The target is the competence protein ComFB, from Gammaproteobacteria.

Target sequence: MISISNFYENLVIDQIGRTCEARQLNLDYDATQDIACLALNQLPPRYIRHTIDTIFYIPDEERASIDNAVADAVSNAIDKVTDNPR

Starting nanobody, numbered sequentially along the chain: QVQLVEYGGGSVQAGGYLRLSCVASGSSFFAFNIGWYRQAPGKERELVASILPNGITSYADSVKGRFTISRDNAKNTVYLQMNSLKPEDTAVYYCAATRFTDPEPSYWGQGTQVTVSS

Folding the sequences together gives this model.
């Protein structure tokens, strides 16, 4: 069994939670999954074996760039889902 | 603001099994790392099992192969299946929620007692 994941998966999911809290949105789980897919599809492919260790090796400068890219992708995805409900 | 409630604790004989549930109320449960911790009398609280938002799991060496963590985000619930229980598994079990980017939990349940008799 191959155990790999996309580097952005948990970062995107975390950001969805944070952004929905900040905007006071209470989206159902289906909408949350659609948002995750849209956001991940806007981010570059990056597959890893060691999710936690990989995140801790990121230099501070690169981390800020990653955080901004994730926040923007998630914000755009939330807007798309909430602007076109159902 | 997340509230966590544990269910399923009780007394069993050694070699038995129990299934714990952690039911969450509040928004954004799907985005949290959920961990099961335990604390025996006179000992420090220790992480037993954890599950990331995307489903990746981790276990303490003392429980690997015996305990299984799983989550159902649609029901805001995390489970701990505890098989082949030993007296040393006796403890209060706590469910805790941690932001993926944070080093320590932000929210804790009240705990549920698990007692394993020899």
């Amino acid at each position: 069994m191959i155990s790999i994941s996309n580097f952005y998966e948990n970062l995107v999911i975390d950001q969805i939670g944070r952004t929905c809290e900040a905007r006071q949105l209470n989206l159902d789980y289906d909408a949350t999954q659609d948002i995750a897919c849209l956001a991940l599809n806007q981010l570059p492919p990056r597959y890893i074996r060691h999710t936690i260790d990989t995140i801790f090796y990121i230099p501070d400068e690169e981390r800020a760039s990653i955080d901004n890219a994730v926040a923007d992708a998630v914000s755009n995805a939330i807007d798309k889902v909430t602007d076109n409900p159902r | 603001q997340v509230q966590l409630v544990e269910y399923g604790g009780g007394s069993v004989q050694a070699g038995g099994y129990l299934r714990l549930s952690c039911v969450a109320s509040g928004s954004s449960f799907f985005a949290f790392n959920i961990g099961w911790y335990r604390q025996a009398p006179g000992k420090e609280r220790e992480l037993v099992a954890s599950i990331l938002p995307n489903g990746i799991t981790s276990y303490a060496d003392s429980v690997k192969g015996r305990f299984t963590i799983s989550r159902d985000n649609a029901k805001n619930t995390v489970y701990l299946q505890m098989n082949s229980l030993k007296p040393e598994d006796t403890a209060v079990y706590y469910c805790a929620a941690t932001r993926f980017t944070d080093p320590e939990p932000s929210y804790w349940g009240q705990g549920t007692q698990v007692t394993v008799s020899s």

Nothing here is measured in a lab: every structure and every outcome is a computer prediction.

Problem: What does Ser27Val + Thr101Ser do to the starting nanobody?

Solution: It is predicted to bind worse. In CDR1, Val27 gives up serine's faint contact with target Glu21. In CDR3, Ser101 keeps threonine's hydrogen bond to target Arg18, while the neighboring Phe100 trades target Ile55 for Phe56. These small shifts do not clearly explain the loss, and the starting sequence remains the working design.

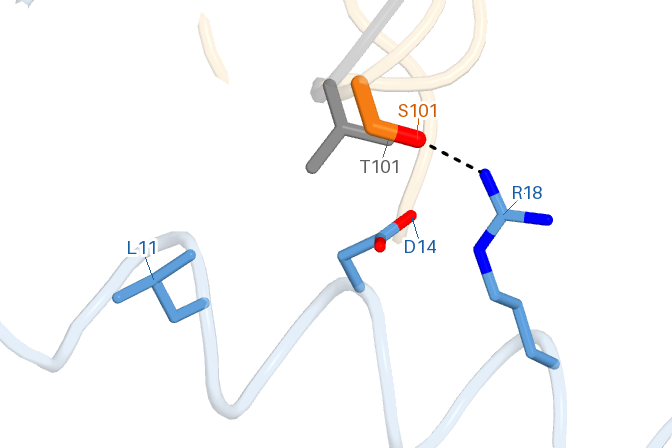
Thr101Ser near target Leu11, Asp14 and Arg18, with the old side chain gray, the new one orange and target residues blue. The close-ups each come from a single predicted structure, whose polar contacts are dashed; only those that persist from model to model count as bonds in the text.

Problem: How does Leu52Ser + Ile56Leu, in CDR2, compare?

Solution: Predicted binding is about the same, so neither substitution is kept. Leu52 rests against target Ile52 and Ile56 against target Thr51, and neither replacement holds a steady contact. The binder's Asn54 also loses bonds to target Glu9 and Asn10. The contacts do not explain why so much can go at no apparent cost.

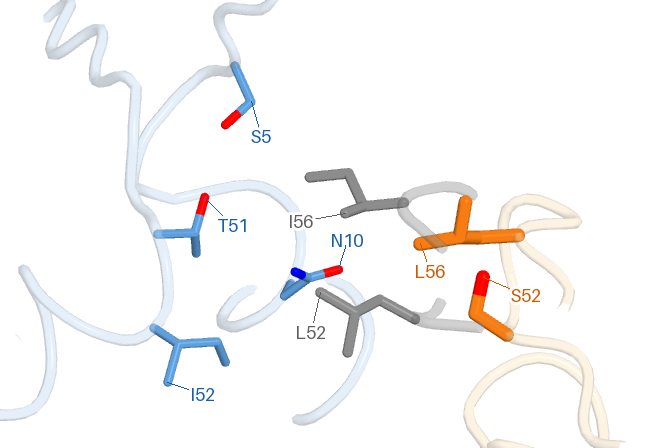
Leu52Ser + Ile56Leu beside target Asn10, Thr51 and Ile52.

Problem: What follows from Arg99His + Asp102Arg in CDR3?

Solution: A predicted loss. Arg99 forms a salt bridge with target Glu21, despite lying against the like-charged target Arg18. Histidine, shorter and mostly neutral, makes neither contact, and Arg102 loses aspartate's light touch on Arg18. The missing salt bridge is a plausible cause, though the two substitutions cannot be separated.

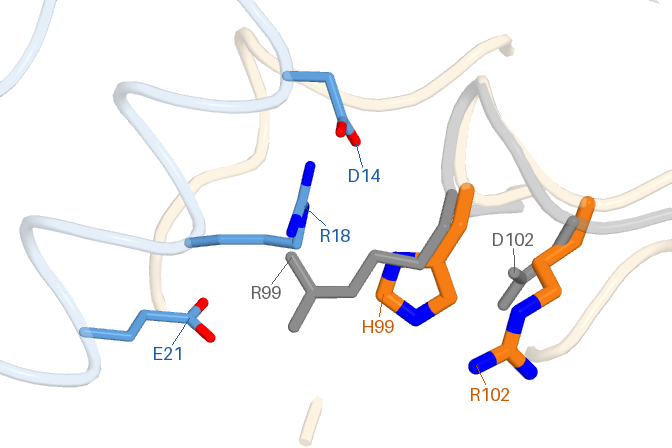
Arg99His + Asp102Arg near target Asp14, Arg18 and Glu21.

Problem: Does Ser27Gln + Phe100Leu change anything?

Solution: Predicted binding holds level, and the working design stays. Gln27 reaches target Glu21 and hydrogen-bonds to the backbone of target Leu25. Leu100 covers the same target residues as phenylalanine: Asn10, Leu11, Asp14 and Ile55. This patch seems to accept a large hydrophobic side chain without a ring, unless Gln27 is masking a cost.

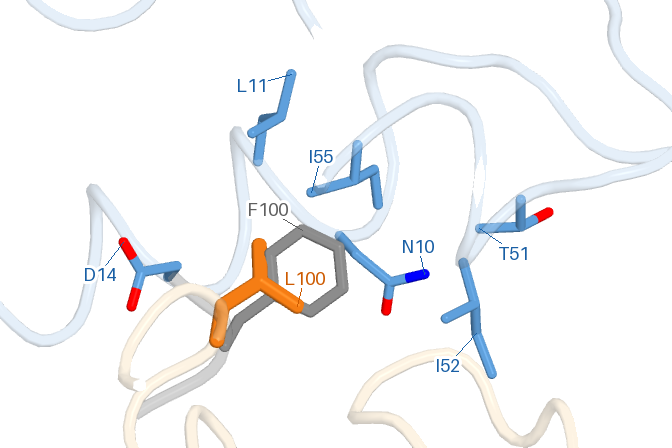
Phe100Leu among target Asn10, Leu11, Asp14 and Ile55.

Problem: How does the nanobody fare with Ser28Gln + Ala31Asn + Asn54Gln?

Solution: It is predicted to bind far worse, and cannot be placed reliably on the target. In the working design, Ser28 hydrogen-bonds to target Glu21 and the backbone of Gly17, Ala31 touches target Ile13, and Asn54 bonds to target Glu9 and Asn10. All three replacements are longer, which may overcrowd these close fits.

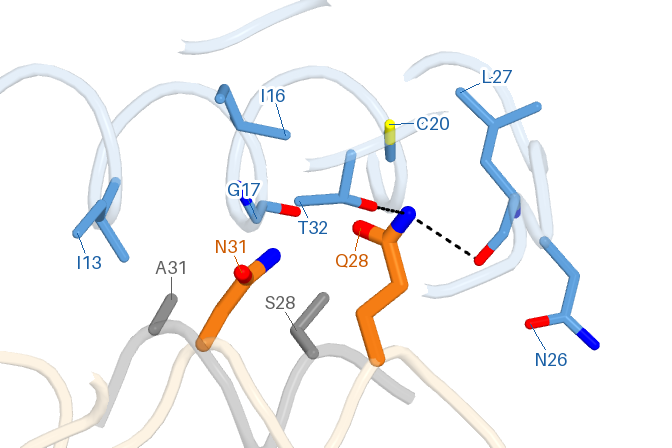
Ser28Gln + Ala31Asn near target Ile13, Ile16 and Gly17.

Problem: What is the effect of Pro53Leu + Arg99Gln?

Solution: The predicted loss is large, with no dependable binding arrangement. Pro53 normally sits on target Ile13, and its ring restricts the CDR2 backbone. Leucine is bulkier and more flexible, while neutral glutamine cannot reproduce Arg99's salt bridge to target Glu21. Either could be responsible.

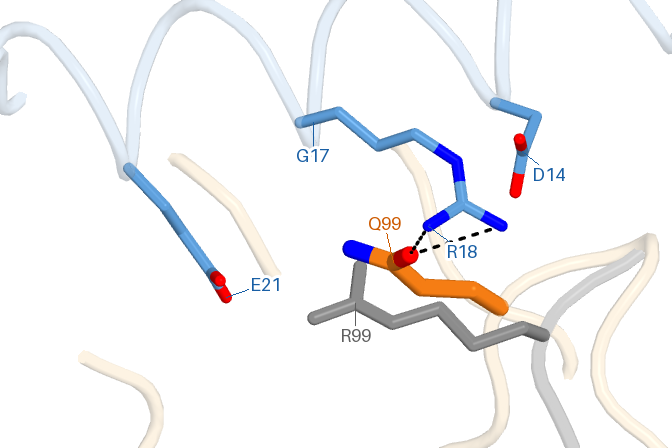
Arg99Gln near target Asp14, Arg18 and Glu21.

Problem: Where does Ile56Val + Phe100Tyr + Thr101Gln lead?

Solution: This design is predicted to bind better and becomes the working design. Val56 contacts target His50 in place of Thr51. Tyr100 stays on target Asn10, Leu11 and Asp14, though not Ile55. Gln101 exchanges threonine's bond to target Arg18 for bonds to Asp14 and Arg63, and leans on Leu11. The wider polar network may help, but the credit belongs to the trio.

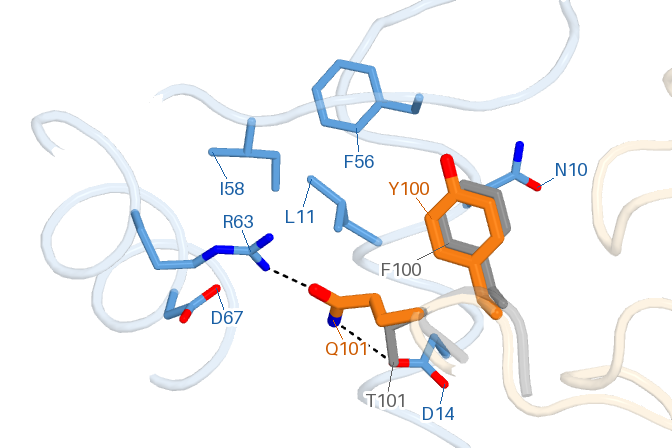
Phe100Tyr + Thr101Gln near target Asn10, Leu11, Asp14 and Arg63.

Problem: What happens with Phe30Asp + Phe32Gln in CDR1?

Solution: Predicted binding falls sharply, leaving no trustworthy complex. Phe30 lies across target Ile13, Ile16, Gly17 and Thr32, a largely nonpolar surface that would poorly accommodate a charged aspartate. Phe32 has no steady target contact, although replacing it could disturb the loop's own shape.

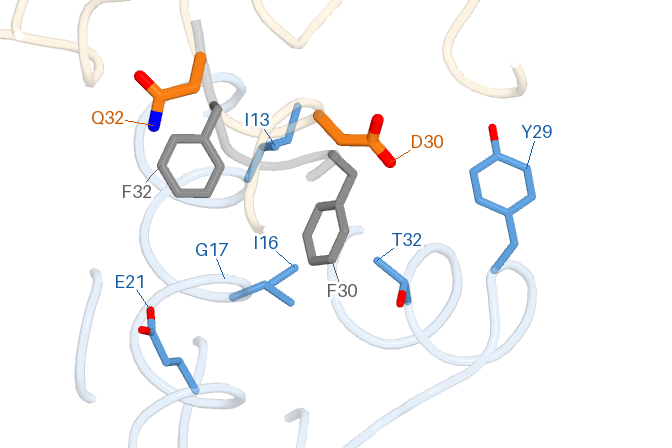
Phe30Asp + Phe32Gln near target Ile13, Ile16, Gly17 and Thr32.

Problem: How does Ala31Ser + Pro103Arg compare with the working design?

Solution: It brings a predicted gain, and both substitutions carry forward. Ser31 remains small and keeps alanine's contact with target Ile13. Pro103 makes no lasting contact, whereas Arg103 reaches from CDR3 to target Phe56. Arginine's long chain and flat, charged tip suit an aromatic partner, so this added contact may contribute.

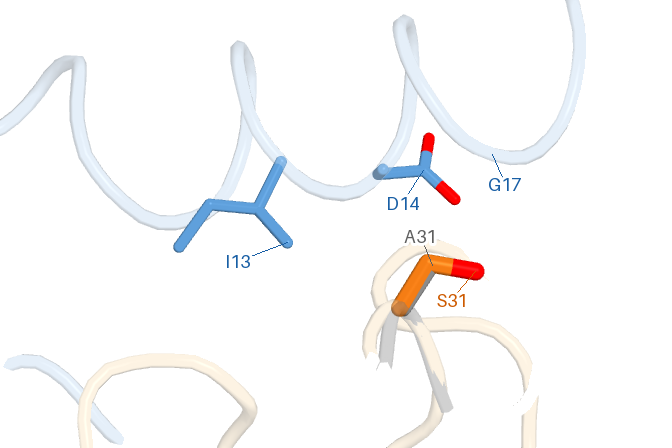
Ala31Ser beside target Ile13, Asp14 and Gly17.

Problem: What comes of Ser31Ala + Pro53Ala?

Solution: The design is predicted to bind worse. Both alanines still touch target Ile13, and the binder's Ser28 gains a bond to the backbone of target Gly17, but its Asn54 loses one to target Asn10. Proline may help hold that neighboring asparagine in position, although the loss of serine's hydroxyl could also matter.

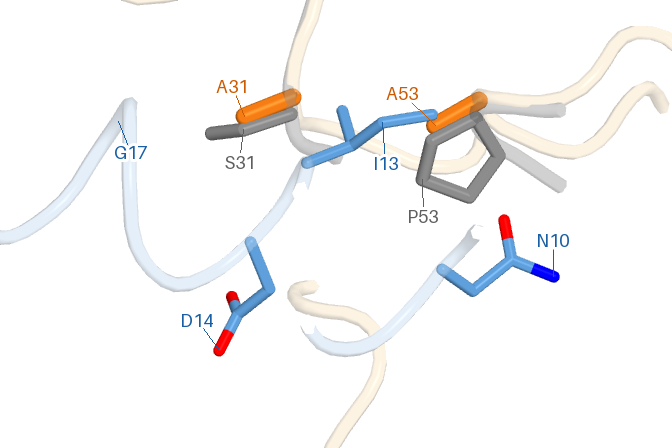
Ser31Ala + Pro53Ala near target Asn10, Ile13 and Gly17.

Problem: What about Pro53Tyr + Arg99His?

Solution: A large predicted loss results, and the nanobody's placement becomes uncertain. Tyrosine puts a big ring where compact proline meets target Ile13, and histidine removes the arginine that pairs with target Glu21. Both positions have suffered in earlier designs, but always alongside another substitution, so the blame remains shared.

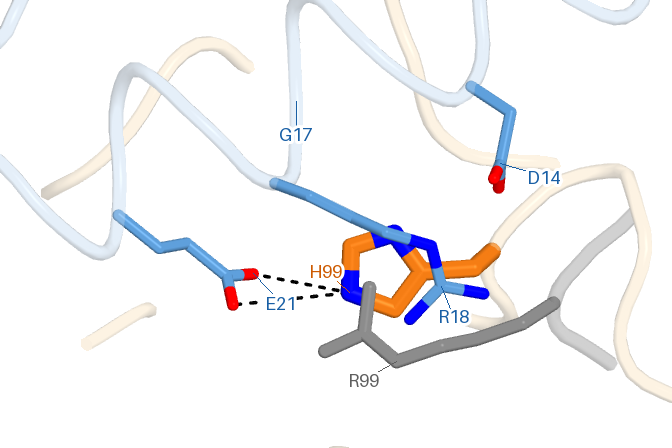
Arg99His near target Asp14, Arg18 and Glu21.

Problem: Which way does Ser28Glu + Ser31Ile move the prediction?

Solution: Toward worse binding. Glu28 loses serine's hydrogen bond to target Glu21, whose negative charge it shares, and only grazes target Gly17 and Cys20. Ile31 adds Gly17 to its contact with target Ile13, while the binder's Phe30 slips off Gly17 and Ile16. The larger side chains appear to unseat CDR1, and new bonds elsewhere do not compensate.

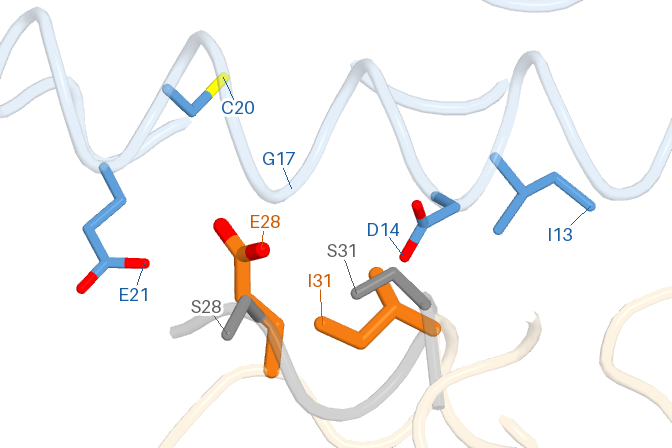
Ser28Glu + Ser31Ile near target Ile13, Gly17, Cys20 and Glu21.

Problem: How does Ser50Pro + Gln101Thr turn out?

Solution: It is predicted to bind better, making it the new working design. Ser50 has no steady partner, but Pro50 sets its nonpolar ring against target Ile52, and the binder's Pro53 now also meets target Asn10. Thr101 gives up glutamine's contacts with target Leu11, Asp14, Ile55 and Arg63 and restores the bond to Arg18. Glutamine's network is evidently dispensable here, and better CDR2 packing may explain the gain.

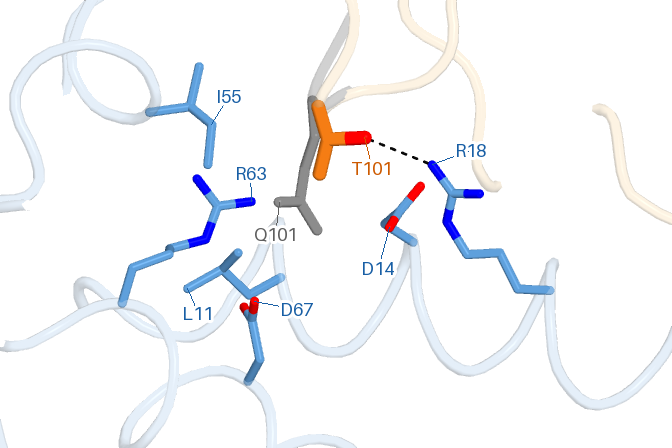
Gln101Thr near target Leu11, Asp14, Arg18 and Arg63.

Problem: What does Phe30Tyr + Ser31Arg do?

Solution: The result is a predicted loss. Tyr30 keeps phenylalanine's contacts. Arg31 leaves target Ile13 and forms a salt bridge with Asp14, but also presses against Gly17 and the positive Arg18. Meanwhile, the binder's Ser28 loses its hold on target Glu21. The new salt bridge may not repay the repulsion and the disturbance to CDR1.

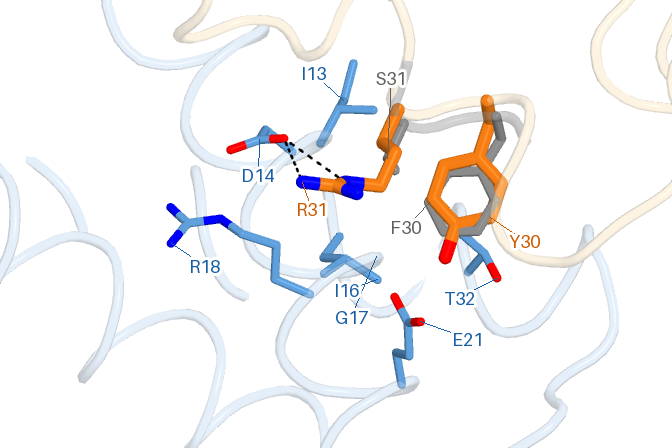
Phe30Tyr + Ser31Arg near target Ile13, Asp14, Gly17 and Arg18.

Problem: How does Ser28Gln + Asn54His + Asp102Tyr fare?

Solution: Binding is predicted to be far worse, with no credible docked structure. Asp102 only brushes target Arg18 and Phe56, but Ser28 bonds to target Glu21, and Asn54 to target Glu9 and Asn10. Bulkier side chains probably cannot reproduce those short-range bonds. The earlier design that enlarged both positions also fared badly.

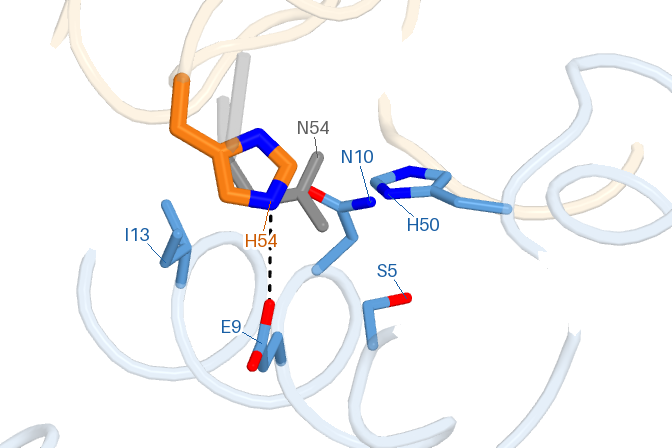
Asn54His near target Glu9, Asn10 and Ile13.

Problem: What is the outcome of Ser27Thr + Leu52Gly?

Solution: Predicted binding weakens. Thr27 settles against target Leu25 and Asn26, where serine hardly reaches. Gly52 loses leucine's contact with target Ile52, as does the binder's Pro50, and its Pro53 and Phe30 leave target Asn10 and Ile13, respectively. Since serine was tolerated at position 52 earlier, glycine's flexibility or the new Pro50 context may matter more than the missing leucine.

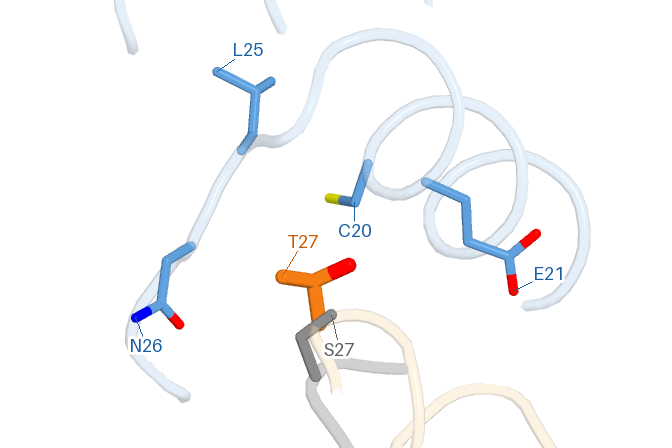
Ser27Thr near target Glu21, Leu25 and Asn26.

Problem: And Tyr100Glu + Arg103Gln?

Solution: This pair gives a large predicted loss. Glu100 stays on target Asn10, Leu11 and Asp14 but loses Ile55, putting a negative charge beside an aspartate and a leucine. Gln103 only skims target Phe56 and Arg63, where arginine lies firmly on Phe56. The binder's framework also loses touch with target Tyr29. Charge mismatch and thinner packing are both likely contributors.

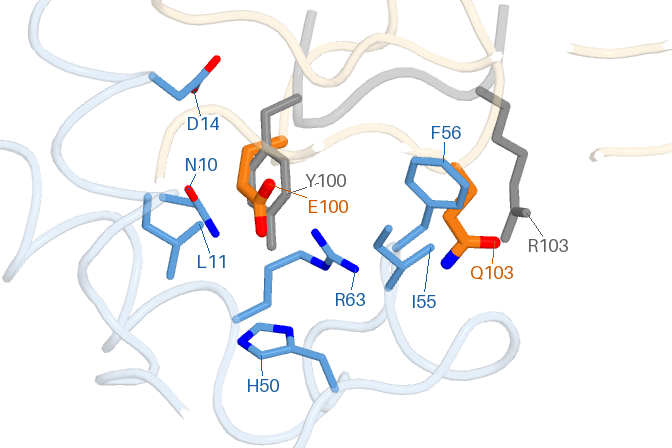
Tyr100Glu + Arg103Gln near target Leu11, Asp14, Ile55 and Phe56.

Problem: What does Ser27Asn + Asp102Ser bring?

Solution: No real change in predicted binding, so the working design stands. Asn27 touches target Cys20 and hydrogen-bonds to the backbones of Cys20 and Leu25, while Ser102 remains marginal near target Phe56. As with Gln27, extra bonds at this edge bring no evident benefit, perhaps because they only replace bonds to water.

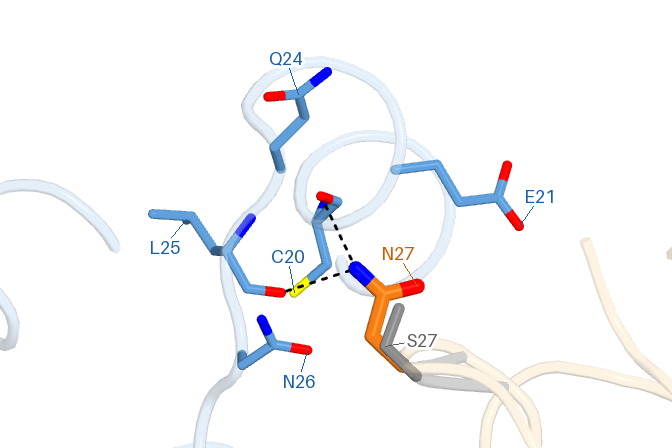
Ser27Asn near target Cys20, Leu25 and Asn26.

Problem: How does Ser27Leu + Ser31Thr + Tyr100Phe compare?

Solution: It is predicted to bind far worse. Leu27 finds no steady partner, Thr31 touches target Gly17 as well as Ile13, and the binder's Ser28 loses both Gly17 and target Glu21. Phe100 drops target Ile55 but gains a backbone bond to Asp14. Phenylalanine served in the starting design, so crowding in CDR1 is a plausible cause, though these contacts do not account for the size of the loss.

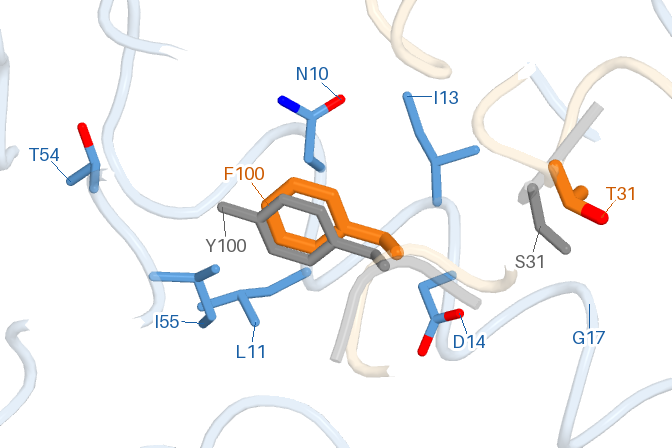
Ser31Thr + Tyr100Phe near target Leu11, Ile13, Asp14 and Gly17.

The best design overall carries Ala31Ser + Ser50Pro + Ile56Val + Phe100Tyr + Pro103Arg. It has a confidently modelled interface and is predicted to bind far better than the start.

Final sequence: QVQLVEYGGGSVQAGGYLRLSCVASGSSFFSFNIGWYRQAPGKERELVAPILPNGVTSYADSVKGRFTISRDNAKNTVYLQMNSLKPEDTAVYYCAATRYTDREPSYWGQGTQVTVSS

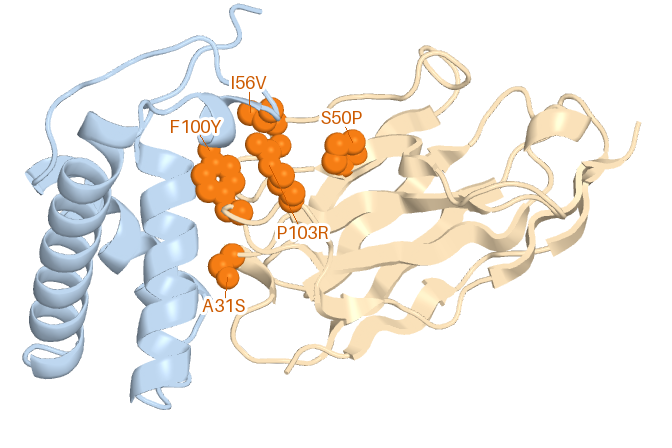
The final complex, with the target pale blue, the binder pale orange and side chains that differ from the start as orange spheres.

The predictions favor a binder that fits closely along the target helix running from Glu9 to Glu21. In CDR1, that means an aromatic residue at position 30 over target Ile13, Ile16 and Gly17, flanked by small ones: Ser28 to bond with target Glu21, and Ser31 against Ile13. In CDR2, they favor Pro53 on target Ile13 and Asn54 bonded to target Glu9 and Asn10, with nonpolar Pro50, Leu52 and Val56 covering the target's His50 to Ile52 loop.

In CDR3, the preferred set is Arg99 paired with target Glu21, a large uncharged residue such as Tyr100 over target Leu11 and Ile55, Thr101 bonded to target Arg18, and Arg103 against target Phe56. Binder positions 27 and 102 appear to offer little.

Because the substitutions come in groups, individual preferences remain inferences. With that caveat, the predictions argue against enlarging binder positions 28, 31 or 54, replacing Pro53 or Arg99, putting glycine at 52, or placing a negative charge at 30 or 100.